# Nanobody substitutions at a helical site on gamma carbonic anhydrase

The target is a eukaryotic gamma carbonic anhydrase, or possibly one domain of it. Its binding site is a helical stretch near the C-terminus, together with neighboring loops. The binder is a 112-residue nanobody, numbered sequentially along its chain and not by an antibody scheme. Nothing here is measured experimentally: all structures and binding effects are computational predictions.

Target sequence: MLRLWRATGAPSRSALGTSRFARPRRAPERGVTFEHHGCTPDVAAAAFCASTASVVGDVALARDASVWYNCVLRGDGAAIRIGARSNIQDGTVVHVDSDRLGAKGSRPTIVGEDVTVGHMALLHACTLGDRSFVGMSATVMSHATMEEDSMLAAGSLLTGGKTVGAGELWGGRPAKFMRRLKPGEIDFIVESAAAYVDFARSHAPGDA

Starting nanobody: EVQLVESGGGLVQAGGSLRLSCVASGIDVRRRALAWYRQPPGNERDWVATIRVRTIEYADSVKGRFTVSRDNAKNTLYLQMNSLEPEDTATYYCWDKIRNIWGQGTLVTVSS

Here is the predicted structure of the unmutated complex.
């Protein structure tokens, strides 16, 4: 007797009933949130949290933060904190870690203020200082740190425990120091965050 | 909504000084690239100066005479114009790059 190949949990109703031809609707002002082990995500202060994002457990979004389409923020073993005016762009995955072998406590992912995390990034148990910039498709591994006013180039891999210093640009796989940022590039990091607050508000529910 | 309101224009004699203001609402002047432009009578708008988060740039024609600053508590951008020349006669505009929003302008007339 064949066990059939039908996908369990196939999208029988959501894919069929409210397709792209359904009436235009405003997405909820925050994404799909999930309680986990008594922790409910706190997304009320965000400017936008896309309805296609999955936000799980111990997650907090500060004032004017934004989480874009198809992101996953999973705070199921430690905290995720997204600072004011920071943006987590489309398809980014944010996860945490716990050191079950050494039991050194939780390993959160902390994102500071005015941070841009480009499309399709991966943040795993790392710390991003204020006004840092993670290029699209970059990966930031466990215990890695980006200090304030720093950049990681698109497609880069910042390996575990490494630090991008303040005012530095790193790139590559594995990422290495490339050069210091120019003043206009530091200006751009803040302006990118400000622009994304404006963009987030234009995507938020309540606009006709 | 974003609004920019210029003021402080007027008639001034050559060699004089004037300070223009641009009061912003709906944005934080600390986090924006904001600019001054001017439109001389019968001419197109010319760039005067840009203030960014940490950097400031000036057109060559105004360097050393004009200074941009901001008052964060009042959410206001300033243009201090010194050593004014008749060629500085124009309507002065404040501009927000992100929203592409202009103020209504304020007229400066420099008489010889």
């Amino acid at each position: 007797m064949l066990r059939l190949w039908r996908a369990t949990g196939a999208p029988s109703r959501s894919a069929l009933g409210t397709s792209r031809f359904a009436r235009p609707r405003r997405a909820p002002e925050r994404g799909v949130t999930f309680e986990h082990h008594g922790c409910t995500p706190d997304v009320a202060a965000a400017a936008f949290c896309a309805s296609t994002a999955s936000v799980v457990g111990d997650v907090a979004l500060a004032r004017d933060a934004s989480v874009w389409y198809n992101c996953v923020l999973r705070g199921d073993g430690a905290a995720i904190r997204i600072g004011a005016r920071s943006n987590i762009q489309d398809g980014t995955v944010v996860h945490v870690d716990s050191d079950r072998l050494g039991a050194k406590g939780s390993r959160p992912t902390i994102v500071g203020e005015d941070v841009t995390v480009g499309h399709m990034a991966l943040l795993h148990a790392c710390t991003l200082g204020d006004r840092s910039f993670v290029g699209m498709s970059a990966t930031v591994m466990s215990h890695a740190t980006m200090e304030e006013d720093s950049m990681l180039a698109a497609g880069s891999l910042l390996t575990g425990g490494k630090t991008v210093g303040a005012g530095e640009l790193w790139g590559g796989r594995p990422a290495k120091f490339m050069r210091r940022l120019k003043p206009g590039e530091i200006d751009f990091i803040v302006e990118s965050a400000a622009a994304y607050v404006d963009f987030a508000r234009s995507h938020a529910p309540g606009d006709a | 909504e974003v609004q920019l309101v210029e003021s402080g224009g007027g008639l001034v004699q050559a060699g004089g000084s004037l300070r223009l203001s641009c009061v912003a609402s709906g944005i934080d002047v600390r986090r924006r690239a904001l600019a001054w432009y001017r439109q001389p009578p019968g001419n197109e708008r010319d760039w005067v100066a840009t203030i960014r988060v940490r950097t400031i740039e000036y057109a060559d024609s105004v360097k050393g005479r004009f200074t941009v600053s901001r008052d964060n508590a009042k959410n206001t951008l300033y243009l201090q114009m010194n050593s004014l020349e008749p060629e500085d006669t124009a309507t002065y505009y404040c501009w927000d790059k992100i929203r592409n929003i202009w103020g209504q302008g304020t007229l400066v007339t420099v008489s010889s």

The target's helical surface runs from Pro183 to Arg201 and mixes acidic residues (Asp187, Glu191, Asp198) with nonpolar ones (Ile186, Val190, Ala194, Ala195). Its loops contribute Arg85 and Asp114. Each round alters the parent sequence, meaning the best design so far, and is judged against it. All substitutions are in the nanobody.

## CDR1 and CDR2 around the target's Asp187 and Glu191

Round 1 makes Arg52Lys/Val53Ile in CDR2. Arg52 forms salt bridges with the target's Asp187 and Glu191, while Val53 rests against Asp187 and Val190. The pair is predicted to be strongly deleterious, and the nanobody cannot be placed reliably. Lysine keeps the charge but may not span the carboxylates as arginine's broad guanidinium group does, though the bulkier isoleucine could also be responsible.

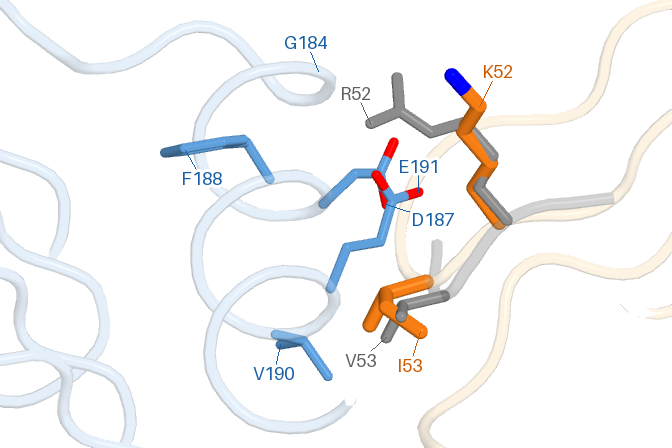
Arg52Lys/Val53Ile near Asp187, Val190 and Glu191, with old side chains in gray, new ones in orange and target residues in blue. In every panel, a dashed line is a polar contact in that particular model; the text goes by what most predictions agree on, which may be fewer bonds.

Round 2 tests Ala33Arg in CDR1, where alanine only grazes the target's Glu191. This substitution is predicted to be beneficial and joins the parent sequence. Arg33 lies against Glu191 without forming a salt bridge, so the gain probably reflects longer reach and a positive charge near an acidic surface.

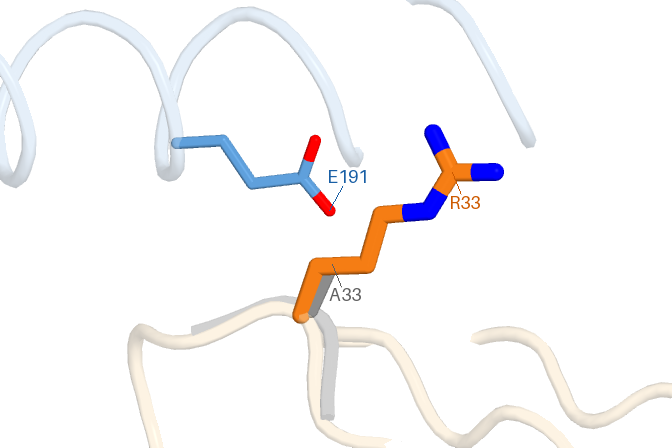
Ala33Arg beside the target's Glu191.

Val53Lys/Arg54Ile follows in round 3. Val53 touches the target's Asp187 and Val190, and Arg54 pairs with Asp149, leans on Ile186 and lies near the like-charged Arg131. Both backbones hydrogen-bond to Asp187. A strongly deleterious effect is predicted, with no dependable binding geometry. Lysine may fit poorly against nonpolar Val190, but the substitutions cannot be separated here.

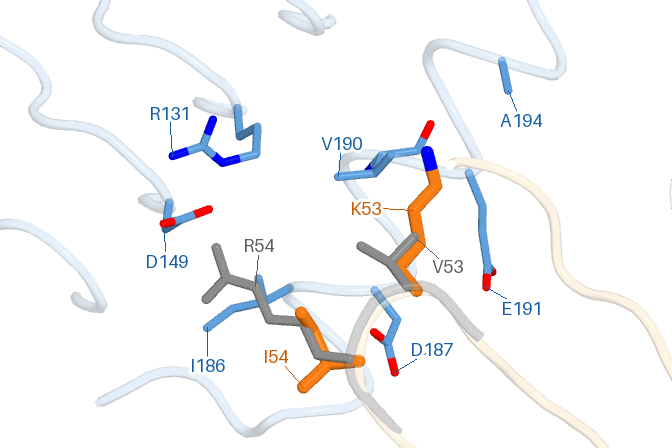
Val53Lys/Arg54Ile laid onto the parent's pose, with the target's Arg131, Asp149, Ile186, Asp187 and Val190.

In round 4, Arg31Ser/Arg52Pro replaces Arg52, the partner of the target's Asp187 and Glu191, along with Arg31. The latter forms a salt bridge with Asp114 and contacts Val190 and the like-charged Arg85. The combination is predicted to be strongly deleterious. No trustworthy pose emerges, plausibly because CDR1 and CDR2 lose charged anchors at once.

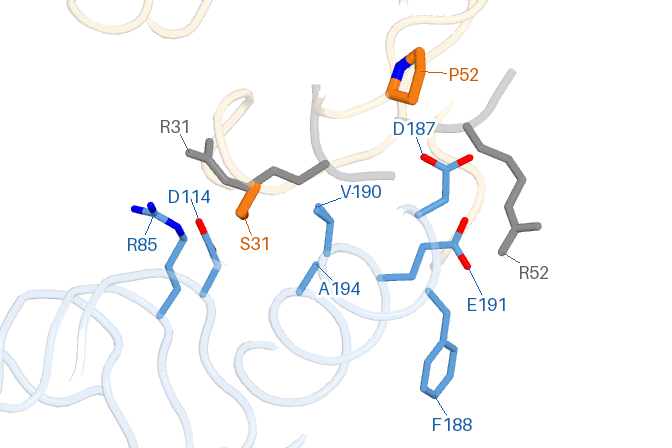
Arg31Ser/Arg52Pro with the target's Arg85, Asp114, Asp187, Val190 and Glu191.

## Along the helix toward the target's Asp198

Round 5 introduces Arg32Gly at a CDR1 position that forms a salt bridge with the target's Asp198. It is predicted to be deleterious. Gly32 merely brushes Glu191, and in CDR3, Ile98 trades Ala194 for Glu191 while Arg99 pairs with Asp198. That replacement bridge apparently does not make up for the missing arginine.

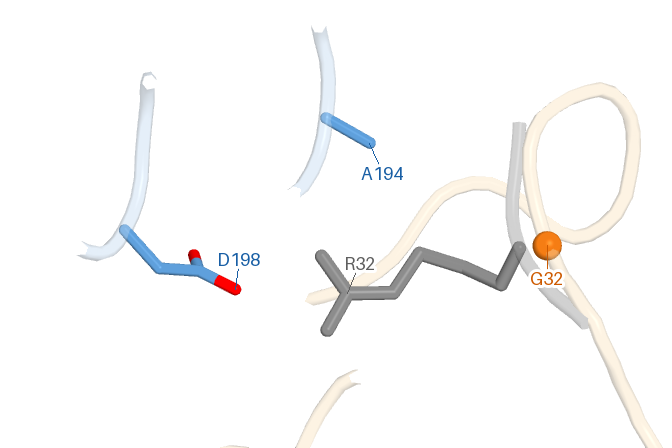
Arg32Gly near the target's Ala194 and Asp198.

Round 6 combines Gly26Arg/Val53Pro. Gly26 in CDR1 has no persistent target contact, whereas Val53 meets Asp187 and Val190 and hydrogen-bonds to Asp187 through its backbone. The pair is predicted to be beneficial, and both substitutions are carried forward.

Arg26 only skims the target's Arg201. Pro53 gives up the hydrogen bond but touches Glu191 as well as Asp187 and Val190. Elsewhere, Ile98 gains contact with Asp198 and Arg33 loses Glu191. Proline may stiffen CDR2 in a useful shape, although neither substitution is tested alone.

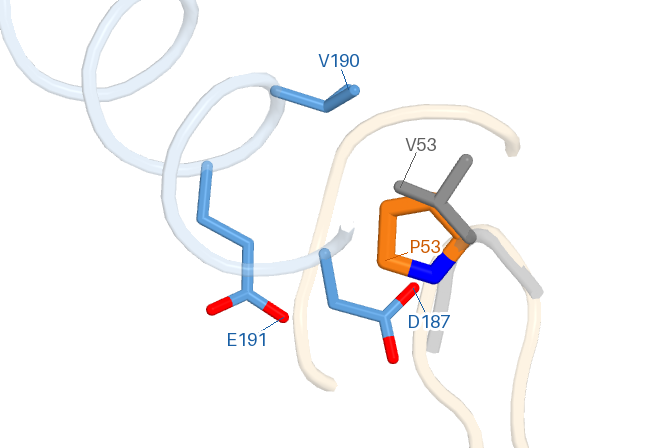
Val53Pro against the target's Asp187, Val190 and Glu191.

With Arg32Phe, round 7 returns to the arginine paired with the target's Asp198. The predicted effect is strongly deleterious. Phe32 settles on Ala194, while Ile98 loses Ala194 and Asp198. The ring cannot supply a salt bridge and may also crowd out CDR3, which could explain why it fares worse than glycine did.

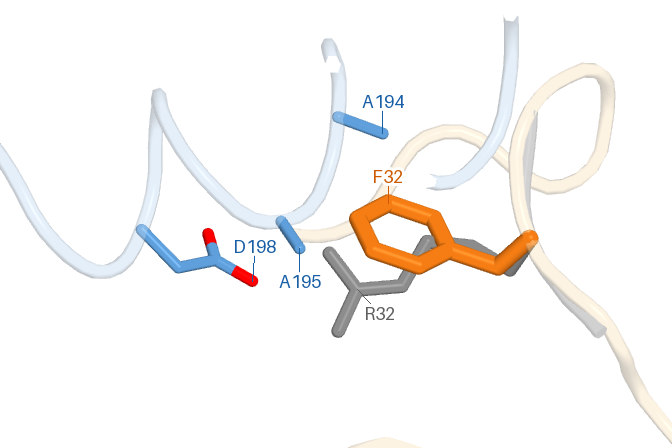
Arg32Phe beside the target's Ala194, Ala195 and Asp198.

Round 8 makes Arg52Ile/Arg99Tyr. In the parent sequence, Arg52 bridges the target's Asp187 and Glu191, and Arg99 now pairs with Asp198. This variant is predicted to be strongly deleterious, and its placement is uncertain. Removing positive charge at both ends of the acidic surface is a likely cause.

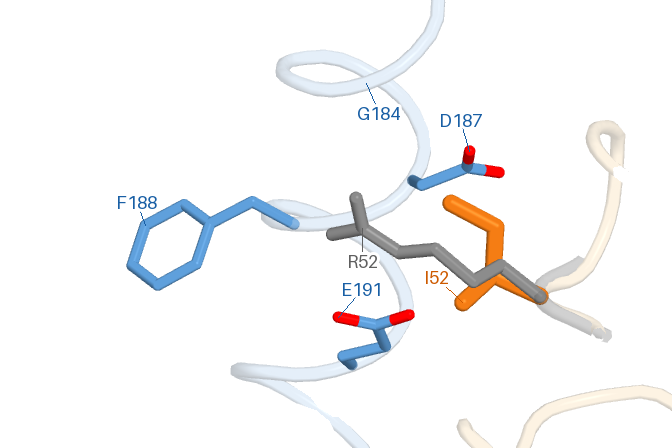
Arg52Ile laid onto the parent's pose, near the target's Asp187, Phe188 and Glu191.

## The nanobody's position 52 and its surroundings

Round 9 changes only the arginine bridging the target's Asp187 and Glu191, through Arg52Tyr. The substitution is predicted to be strongly deleterious. Tyr52 still lies against Asp187, but the salt bridges disappear and the nanobody's Thr55 loses the target's Pro183. Bulk seems a poor substitute for charge.

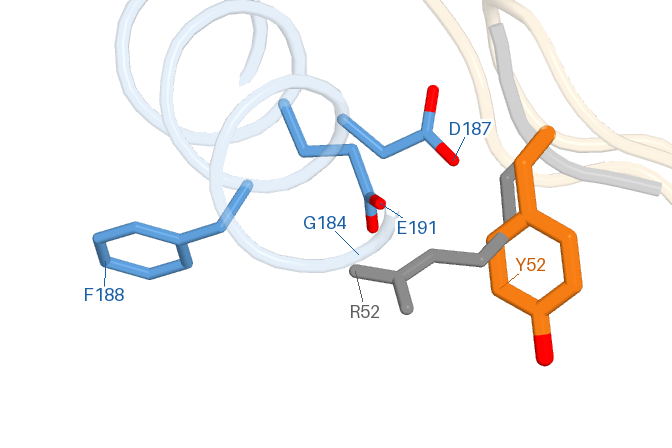
Arg52Tyr with the target's Asp187, Phe188 and Glu191.

Arg52Ser, in round 10, puts a small polar residue in place of the same bridging arginine. Here too the prediction is strongly deleterious. Ser52 touches the target's Asp187 and Arg33 regains Glu191, yet neither restores the ion pairs. Since a small side chain also does badly, crowding alone is unlikely to explain the tyrosine result.

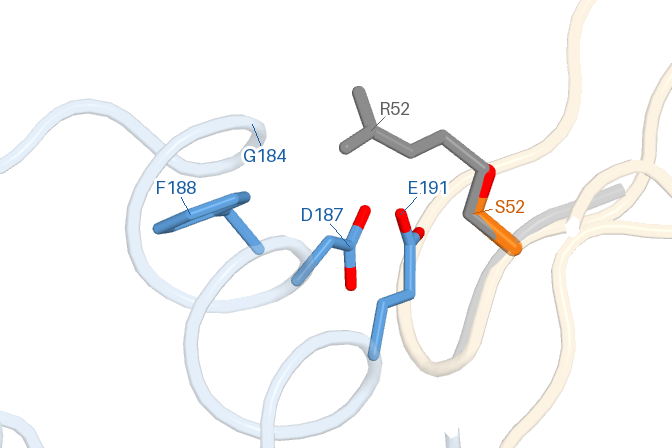
Arg52Ser with the target's Asp187, Phe188 and Glu191.

Round 11 tests Arg31Asp/Arg52Asn, replacing the salt-bridge partners of the target's Asp114 and of its Asp187 and Glu191. The pair is predicted to be strongly deleterious and yields no convincing complex. Aspartate might suit the target's Arg85 but could repel Asp114, and neutral asparagine cannot form ion pairs.

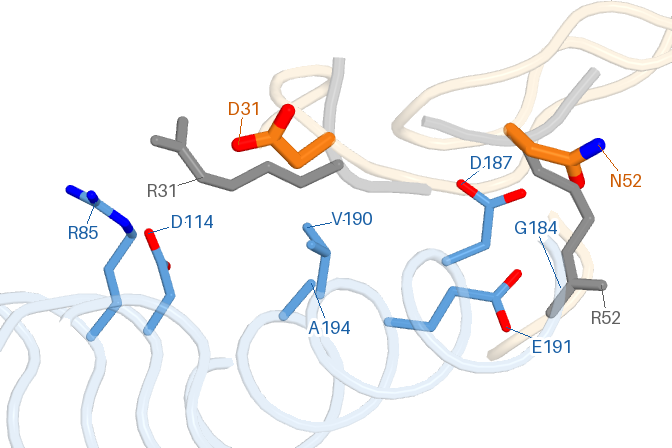
Arg31Asp/Arg52Asn near the target's Arg85, Asp114, Asp187 and Glu191.

In round 12, Arg52Thr offers a branched, hydroxyl-bearing side chain where arginine pairs with the target's Asp187 and Glu191. A strongly deleterious effect is again predicted. Thr52 hydrogen-bonds to Asp187, but the pose shifts, bringing Arg54 against Asp187 and taking Thr55 off Pro183. A neutral hydrogen bond appears insufficient to hold the original arrangement.

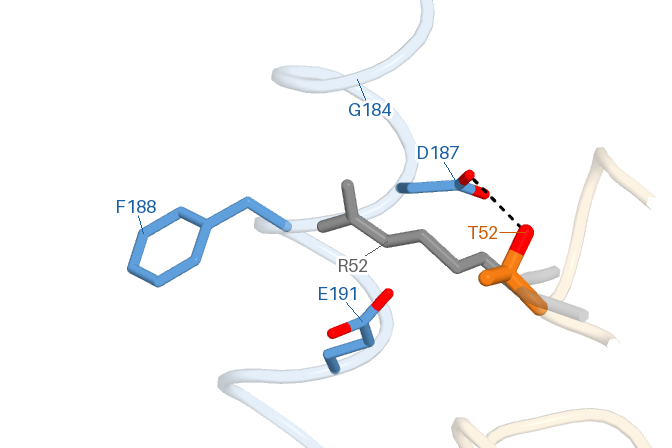
Arg52Thr with the target's Asp187, Phe188 and Glu191.

## The CDR2 tip and the flanking loops

Round 13 makes Arg54Ile/Arg99Ala. Arg54 pairs with the target's Asp149 and touches Ile186 but sits close to Arg131, while Arg99 pairs with Asp198. Together the substitutions are predicted to be beneficial, and they enter the parent sequence.

Ile54 nestles against Pro183 and Ile186 and keeps its backbone hydrogen bond to Asp187, whereas Ala99 hardly reaches Asp198. Thr55 adds a backbone hydrogen bond to Asp187, Arg33 regains Glu191, and Ile98 moves from Ala194 and Asp198 to Glu191. Better nonpolar contact and relief of repulsion from Arg131 may outweigh the lost salt bridges, especially as Arg32 still serves Asp198. Neither substitution can be credited alone, but the result casts suspicion on Lys53 in round 3, which also included Ile54.

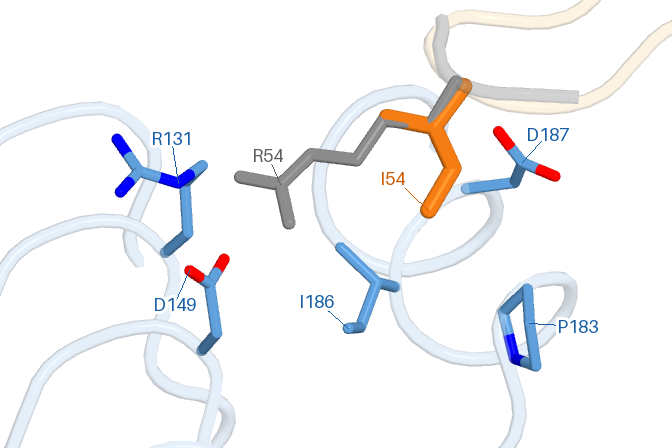
Arg54Ile among the target's Arg131, Asp149, Pro183, Ile186 and Asp187.

Pro53Ile/Thr55Leu is the subject of round 14. Pro53 touches the target's Asp187, Val190 and Glu191, and Thr55 contacts Pro183 and hydrogen-bonds to Asp187 through both backbone and side chain. The variant is predicted to be strongly deleterious. Ile53 keeps proline's contacts and adds a backbone hydrogen bond to Asp187. Leu55 lies against Pro183 and Gly184 and keeps its backbone bond, but has no hydroxyl for Asp187. Losing that hydroxyl, proline's rigidity, or both may account for the drop.

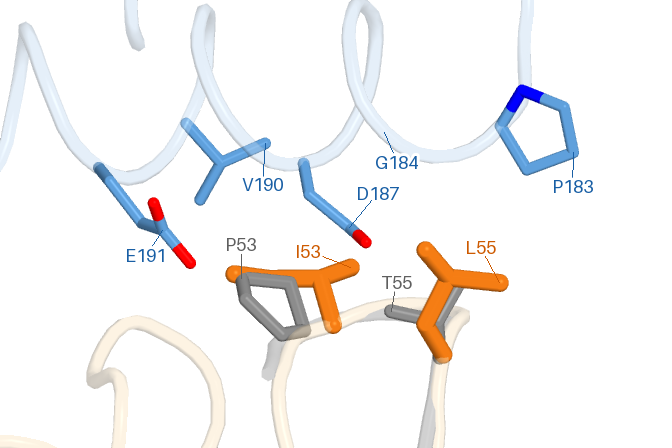
Pro53Ile/Thr55Leu along the target's Pro183, Gly184, Asp187, Val190 and Glu191.

Round 15 applies Arg31Ser/Thr55Ser. Arg31 pairs with the target's Asp114 and contacts Arg85 and Val190, while Thr55 rests on Pro183 and Asp187 and hydrogen-bonds to the latter. This pair is predicted to be deleterious. Ser31 makes only glancing contact with Val190, Glu191 and Ala194, and Ser55 keeps the hydrogen bonds but loses the close packing. The cost could come from the Asp114 salt bridge, threonine's methyl group, or both.

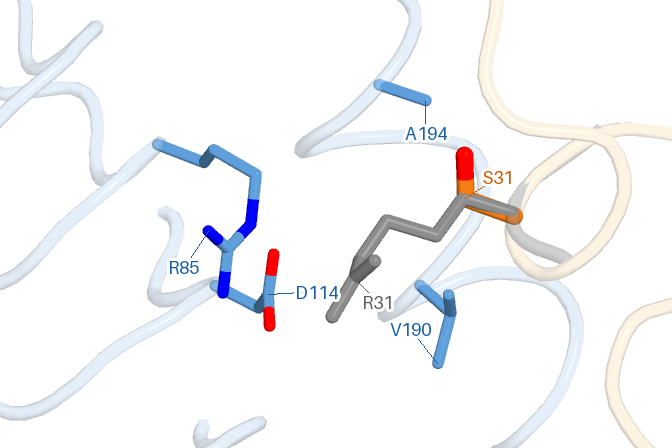
Arg31Ser near the target's Arg85, Asp114, Val190 and Ala194.

Round 16 introduces aromatic residues through Arg26Tyr/Ile54Trp. Arg26 grazes the target's Arg201, and Ile54 sits against Pro183 and Ile186 with its backbone bonded to Asp187. The prediction is deleterious. Tyr26 remains just as peripheral. Trp54 keeps Ile186 and the backbone bond but exchanges Pro183 for contact with Asp187, and Thr55 loses its own backbone bond to Asp187. The large ring may disturb the CDR2 tip, though an effect of tyrosine cannot be excluded.

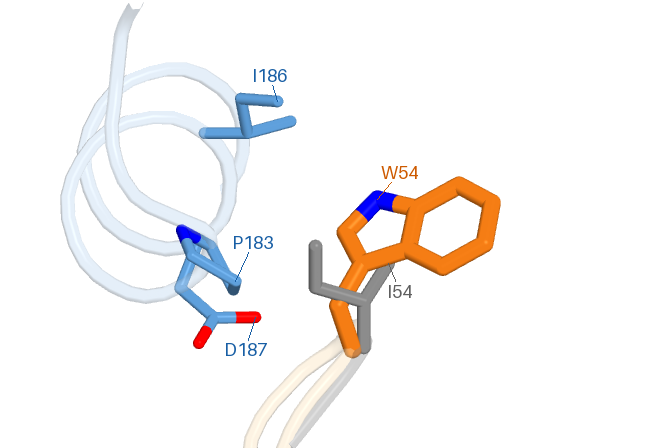
Ile54Trp beside the target's Pro183, Ile186 and Asp187.

Round 17 makes Arg32Glu/Pro53Tyr, replacing the partner of the target's Asp198 and the proline that meets Asp187, Val190 and Glu191. It is predicted to be strongly deleterious, leaving the binding mode unresolved. Glutamate would put like charge near Asp198, and tyrosine may be too large for proline's place.

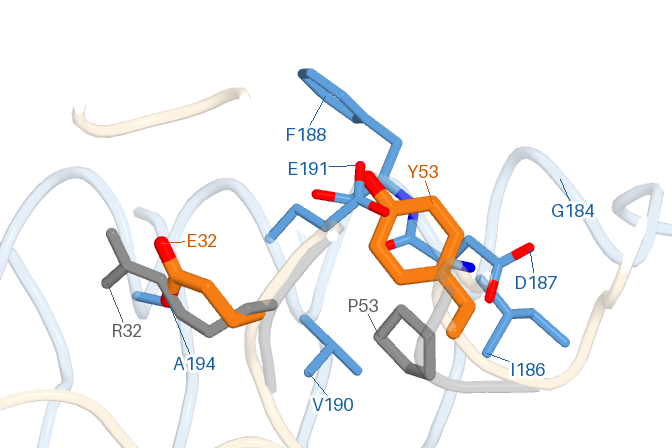
Arg32Glu/Pro53Tyr laid onto the parent's pose, with the target's Asp187, Val190, Glu191 and Ala194.

## The interface as a whole

The best design is the one from round 13, carrying Gly26Arg/Ala33Arg/Val53Pro/Arg54Ile/Arg99Ala. Its interface is modelled with confidence, and the combined substitutions are predicted to be strongly beneficial relative to the start.

Final nanobody: EVQLVESGGGLVQAGGSLRLSCVASRIDVRRRRLAWYRQPPGNERDWVATIRPITIEYADSVKGRFTVSRDNAKNTLYLQMNSLEPEDTATYYCWDKIANIWGQGTLVTVSS

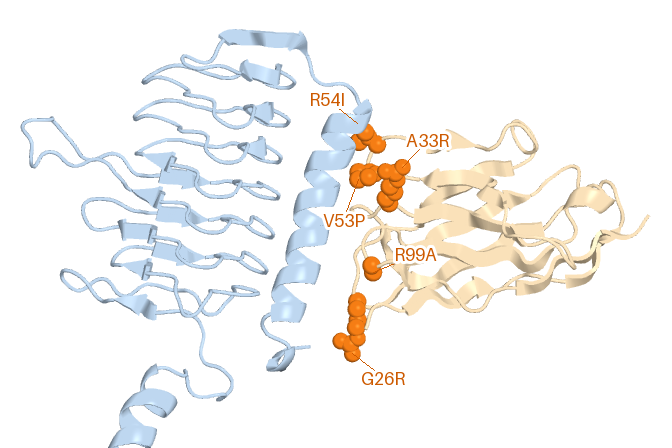
The final complex, with the target in pale blue, the nanobody in pale orange and side chains that differ from the start as orange spheres.

The predictions favor arginines placed to meet the target's acidic residues. The clearest cases are the nanobody's Arg52, bridging Asp187 and Glu191, and Arg32, paired with Asp198. Arg33 beside Glu191 also helps. Arg31 at Asp114 appears worth keeping, although it is only ever changed alongside another residue.

Around these charges, the predictions favor compact side chains, on evidence from paired substitutions. Pro53 fits against the target's Val190, Ile54 covers Pro183 and Ile186, and Thr55 offers a hydroxyl to Asp187 while touching Pro183. Ile98, never varied, adds contact with Glu191 and Ala195. Positive charge is not needed everywhere, since the best design does without it at positions 54 and 99.

The predictions argue most firmly against giving up arginine at positions 52 and 32. More tentatively, they disfavor acidic residues at 31 or 32, larger side chains at 53, tryptophan at 54 and loss of the hydroxyl at 55.